# Substitutions in a nanobody against elongation factor 1-beta

The starting design is a nanobody (VHH) that the modelling cannot place reliably on its target, elongation factor 1-beta from the Asgard group (possibly a single domain of it).

Target: MGDKRLMAIMKVLPEGTEVDLDKLQENIIKSLPDKFEVIKETFKREYVAFGLEALQFRVFCPDYEGITDELEDLLNKIPNVQRSEMLMMSVTKL

Starting design: QVQLQESGGGLVQAGGSLRLSCAASGSSESIDSMGWYRQAPGKQREFVAISIDDKPYYAGSVKGRFTISRDNAKNTVYLQMNSLEPEDTAVYYCNVFLEDVFYWGQGTQVTVSA

Here is the predicted structure of the unmutated complex.
């Protein structure tokens, strides 16, 4: 890893408007393996449509092939997640 | 300051291919990462692919169909887009990270017709 880490901005769309986004945020934090460092203070809600909101957040990721697939798969398996999307993947300096 | 020159967008039928290019100029330093993002009408910009230290990373929706590559001598990144689908219709943006600064291109329109 040297002086740099990979950082992703993820968007998580809940299954419906009835999903408690505070609980979903907690589930995301506890469900991801320790190698993913979720930055809690970066969680925000984004209006999508028809009263539905998505969660966005930043997470530091290990640098290896397949990491983006793994992260998306892990998020998609969390209860009440319709889908996840990666909005950005970048390098950041420590 | 880095300047980005994008090219290769256009109109193509479903199943077709396009190759996008983005040349970075204005810096003699090696570029940490070069990549592609896209924004469809009414949607947020989303990640497509990135080359970091010549390792490629892909969004799940394009894996197996799109290939990112770079020519470090020309500071140019390419996106080969195969098996295009109407859902790939978007403005595609080049992104470069250099010396802790992100640079964005102006975007190139890709339209995939049924």

All structures and binding changes here come from computation, not experiment. Residues are numbered sequentially along each chain, with no antibody numbering scheme. Each candidate makes one substitution in the current lead, initially the starting design, and is compared with it.

## P56S

True or false: P56S would boost the binder's affinity for the target.

Prediction: True, affinity goes up. The binder now has a credible pose, with S56 in CDR2 grazing the target's E65. So light a contact explains little; removing proline may let the backbone adopt a better shape. P56S is carried forward.

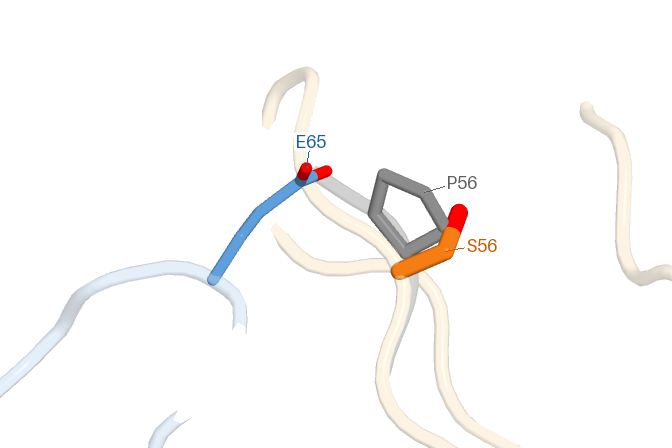
P56S beside the target's E65, with the old side chain gray, the new one orange and target residues blue. Each close-up shows one of several predicted models, with close polar atoms joined by dashes; the text goes by what most predictions agree on, which may be fewer bonds.

## Y57H

True or false: the Y57H variant would outperform the current lead in binding.

Prediction: True, it would outperform it. In CDR2, Y57 packs against the target's L6, Y64, I67 and T68 and hydrogen-bonds to its D63. Histidine keeps L6, T68 and the bond, trading Y64 and I67 for M89. Although the binder's K55 and F97 lose contacts, the smaller polar ring may fit better. Y57H is kept.

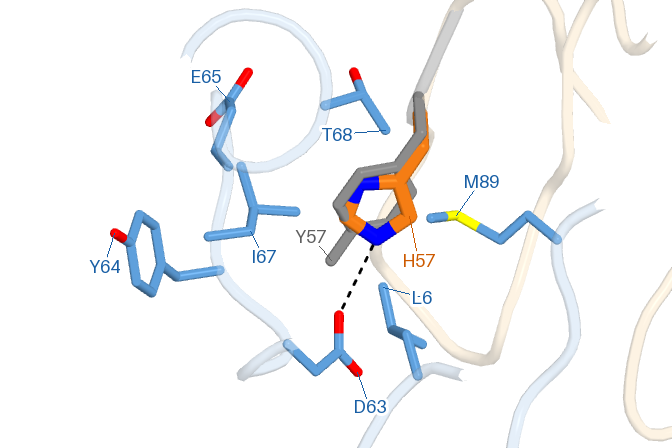
Y57H among the target's L6, D63, Y64, E65, I67, T68 and M89.

## I50V

Is the I50V variant worth pursuing for binding?

Prediction: No, it binds worse. Either CDR2 side chain rests on the target's M89, but with valine the binder's F47 and G60 lose backbone hydrogen bonds to the target's M86 and E72. Isoleucine's extra carbon may help seat the interface.

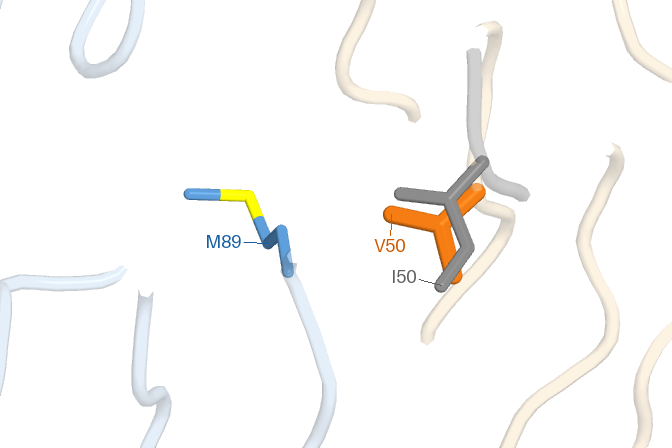
I50V beside the target's M89.

## I52N

True or false: I52N would raise affinity.

Prediction: False; affinity goes down. This CDR2 position still lies against the target's V91, asparagine adds a hydrogen bond to the target's D63, and further contacts appear elsewhere. These gains leave the decline unexplained.

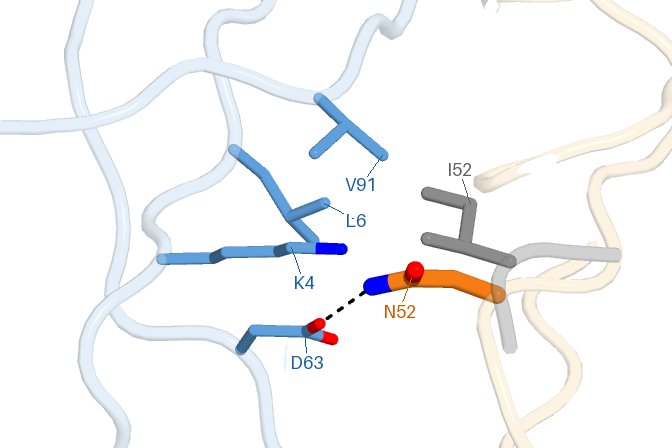
I52N with the target's K4, L6, D63 and V91.

## I52E

True or false: the I52E variant would bind better than the current lead.

Prediction: True, it would. Glutamate retains the V91 contact, but sits near the target's similarly charged D63, and the binder's D53 loses its salt bridge to the target's K4. The contacts do not account for the gain, though attraction to K4 may contribute. I52E joins the lead.

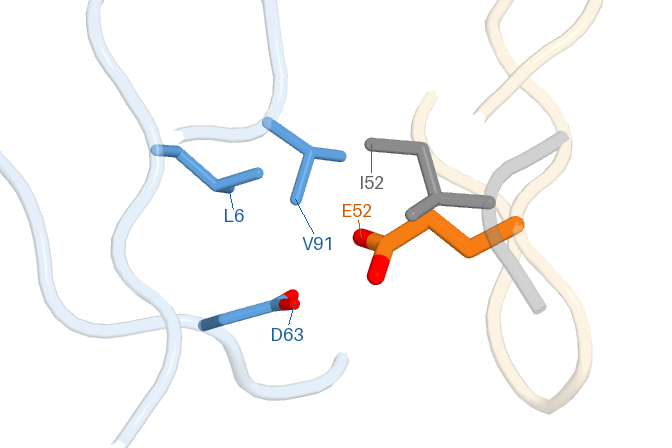
I52E with the target's L6, D63 and V91.

## Y58S

Does the Y58S variant merit pursuing for binding?

Prediction: No, it binds far worse. Y58, in CDR2, hydrogen-bonds through its backbone to the target's T68; with serine, no reliable pose remains. Serine has the same backbone atoms, so the larger side chain may help hold them in place.

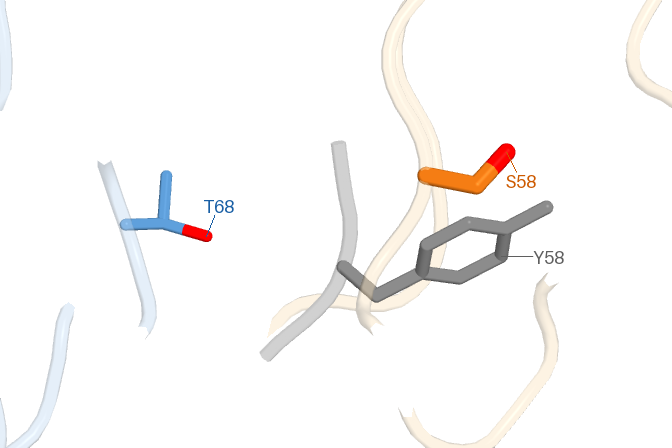
Y58S beside the target's T68.

## H57V

True or false: H57V would strengthen binding.

Prediction: False; affinity falls sharply. Histidine contacts the target's L6 and T68 and bonds to its D63, whereas valine lies against the target's E41 in a different pose. A short, nonpolar side chain apparently cannot anchor the original arrangement.

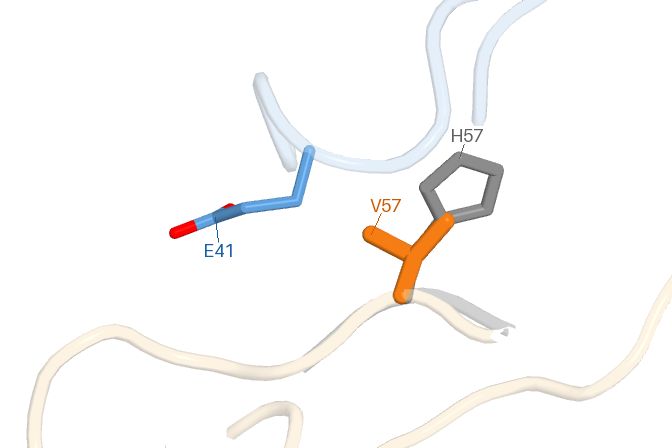
H57V and the target's E41, with the earlier binder superimposed on the candidate.

## A59K

True or false: the A59K variant would outbind the current lead.

Prediction: False, it would fall far short. A59, in CDR2, brushes the target's E72. Lysine might seem a natural partner for that acid, yet it finds no stable contact, and the binder's G60 loses its backbone bond to E72. There may be too little room for it.

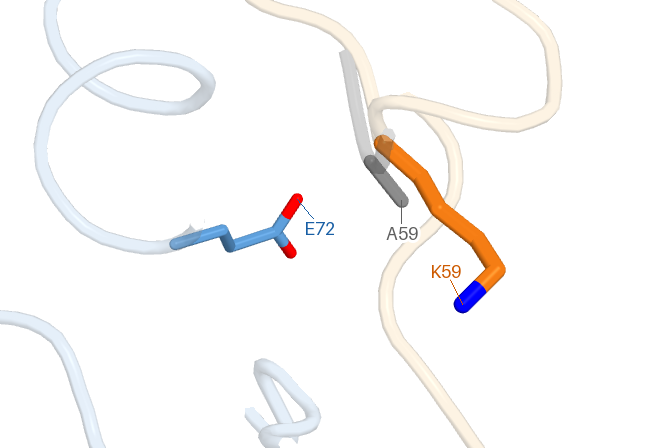
A59K beside the target's E72.

## F97Q

Is F97Q worth pursuing for binding?

Prediction: Yes, it binds far better. In CDR3, F97 only skims the target's V91. Glutamine packs against S90 and V91 and hydrogen-bonds to the V91 backbone, suggesting that this strand rewards a polar partner. The binder's D53 also regains its salt bridge to K4, while its F47 and K55 add packing. F97Q is carried forward.

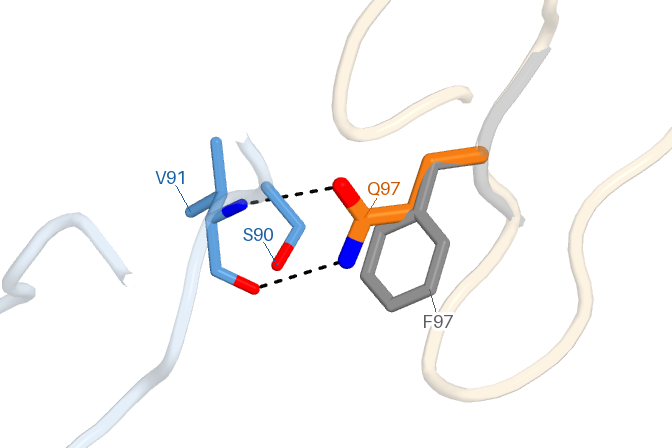
F97Q with the target's S90 and V91.

## S33R

True or false: S33R would improve affinity.

Prediction: False; affinity drops. Serine in CDR1 grazes the target's V91, and arginine presses against it. However, the binder's F47, I50 and Q97 each lose a packing contact, and its K55 nears the target's positive K4. The long, charged side chain may disturb the fit.

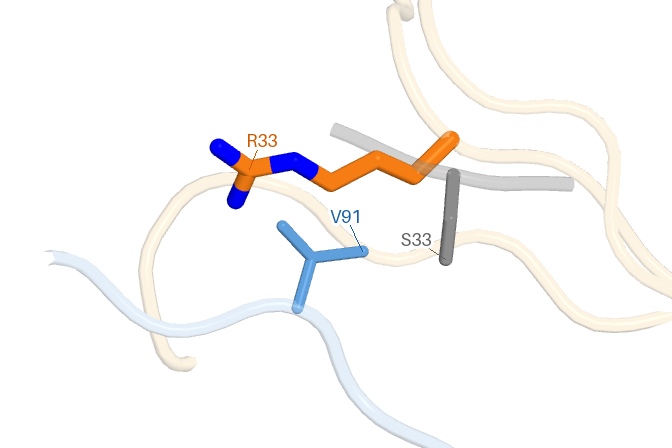
S33R beside the target's V91.

## S33V

True or false: the S33V variant would beat the current lead in binding.

Prediction: False, the two would roughly tie. Valine packs on the target's V91 more fully than serine, but the binder's Q97 and H57 lose packing with V91 and M89, respectively. The changes may cancel.

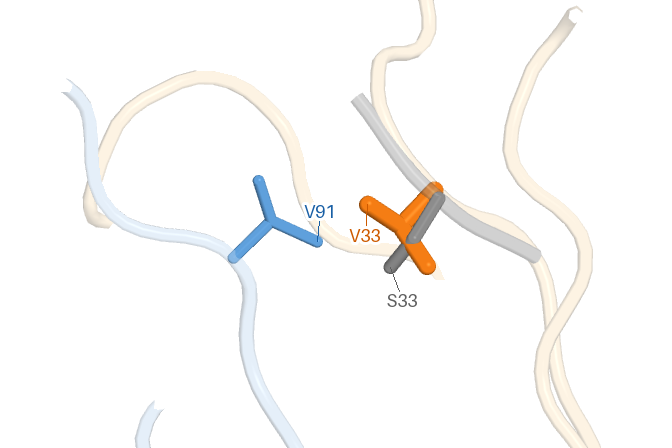
S33V beside the target's V91.

## D54N

Is the D54N variant worth following up?

Prediction: Not for binding; it is essentially unchanged. Aspartate and asparagine at this CDR2 position both just brush the target's E65, so the charge seems to matter little.

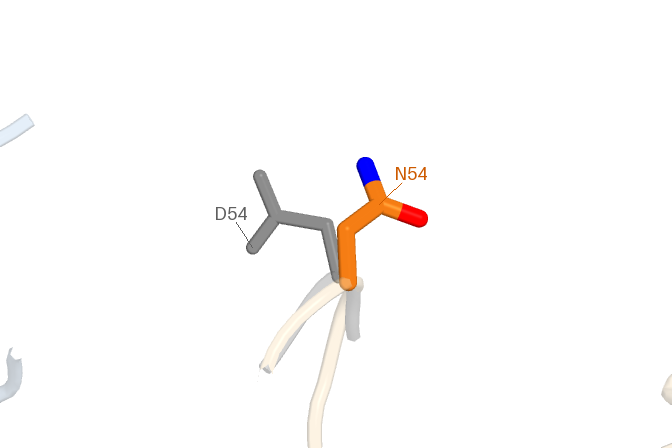
D54N, with no target residue near enough to draw.

## H57F

True or false: H57F would boost affinity.

Prediction: False; affinity drops steeply. Histidine's contacts with the target's L6, M89 and D63 give way to a glancing touch on E41 as the pose shifts. Tyrosine and histidine both bond to D63, while valine and phenylalanine cannot, suggesting that a ring needs a polar group here.

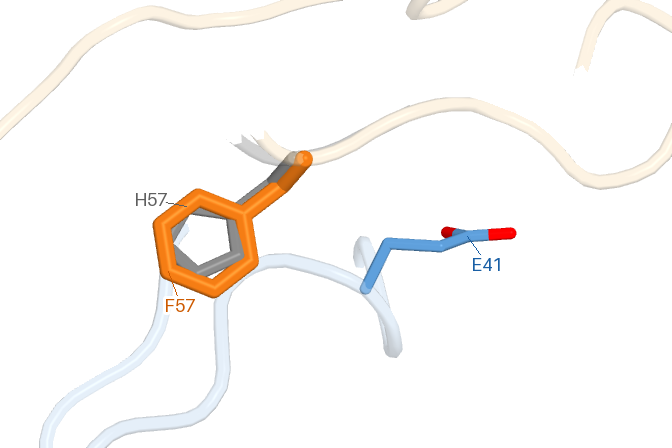
H57F and the target's E41, with the earlier binder superimposed on the candidate.

## D54G

True or false: the D54G variant would outperform the current lead.

Prediction: False, they would bind about equally. Glycine, like aspartate, hardly meets the target's E65, so this side chain appears dispensable. The binder's H57 also loses its bond to D63, a sign that this bond alone may not explain histidine's value.

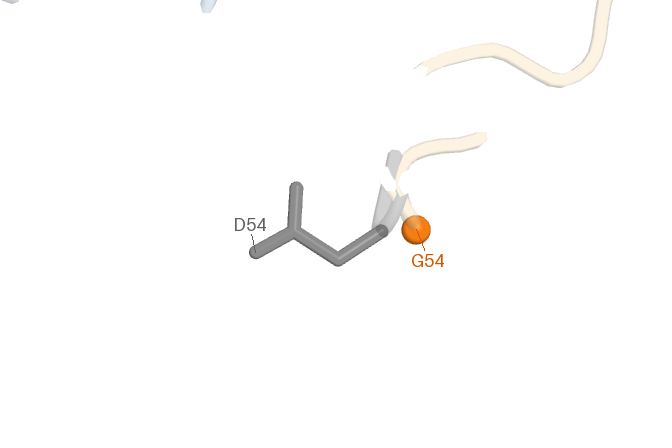
D54G, with no target residue close enough to show.

## S33A

Is S33A worth pursuing for binding?

Prediction: No, binding stays about the same. Alanine skims the target's V91 just as serine does, so the hydroxyl seems to add little.

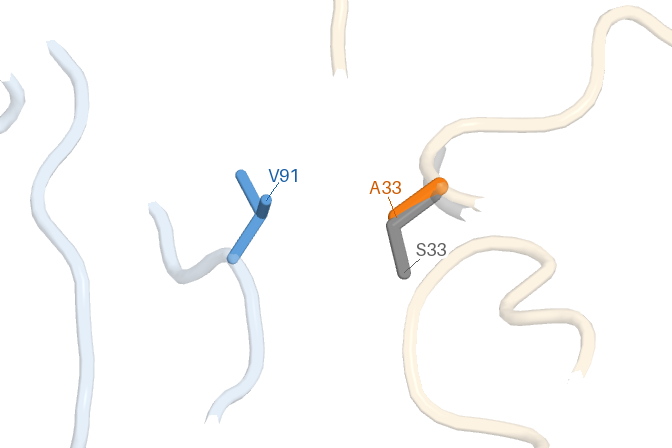
S33A beside the target's V91.

## Y58R

True or false: Y58R would increase affinity.

Prediction: False; affinity stays roughly level. Arginine preserves the backbone bond to the target's T68 and adds a salt bridge to its D69. Possibly offsetting this, the binder's K63 stops packing on D69 and its D53 loses the K4 salt bridge. Given serine's result, side-chain size may matter more here than an aromatic ring.

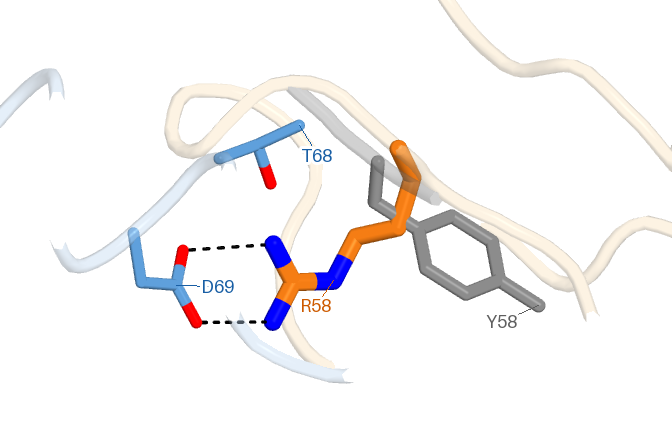
Y58R with the target's T68 and D69.

## The overall best design

The best design combines P56S, Y57H, I52E and F97Q. It has a confidently modelled interface and is predicted to bind far better than the starting design.

Final design: QVQLQESGGGLVQAGGSLRLSCAASGSSESIDSMGWYRQAPGKQREFVAISEDDKSHYAGSVKGRFTISRDNAKNTVYLQMNSLEPEDTAVYYCNVQLEDVFYWGQGTQVTVSA

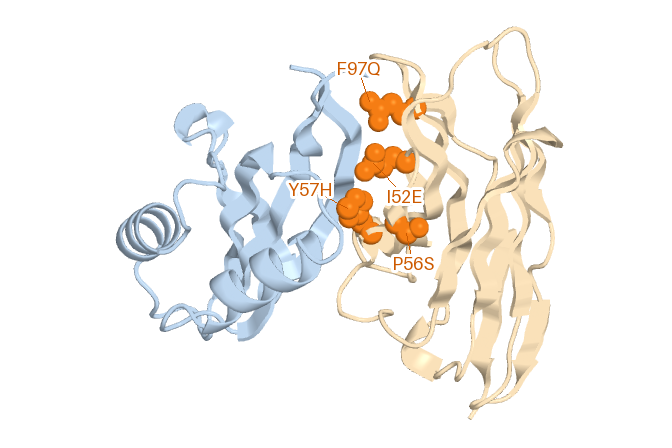
The final complex, with the target pale blue, the binder pale orange and side chains that differ from the start as orange spheres.

## What this target wants

The predictions favor a binder that covers the target's M86–V91 strand with both packing and backbone hydrogen bonds. The binder's framework residues Y37 and F47 supply both, aided by packing from I50 and F102, though only I50 among these was varied. Glutamine at binder position 97 does better than phenylalanine, apparently because it can bond to the strand.

CDR2 carries much of the rest. The predictions favor isoleucine at 50, glutamate at 52, serine at 56, histidine at 57, small alanine at 59, and a large residue such as tyrosine or arginine at 58. In the final model, the binder's E52 and D53 form salt bridges with the target's K4, and its S56, Y58 and G60 bond through their backbones to the target's E65, T68 and E72.

Binder position 54 tolerates asparagine or glycine, and 33 tolerates alanine or valine, without predicted gain. The predictions argue against arginine at 33, valine at 50, asparagine at 52 and proline at 56, and most strongly against nonpolar replacements at 57, serine at 58 and lysine at 59.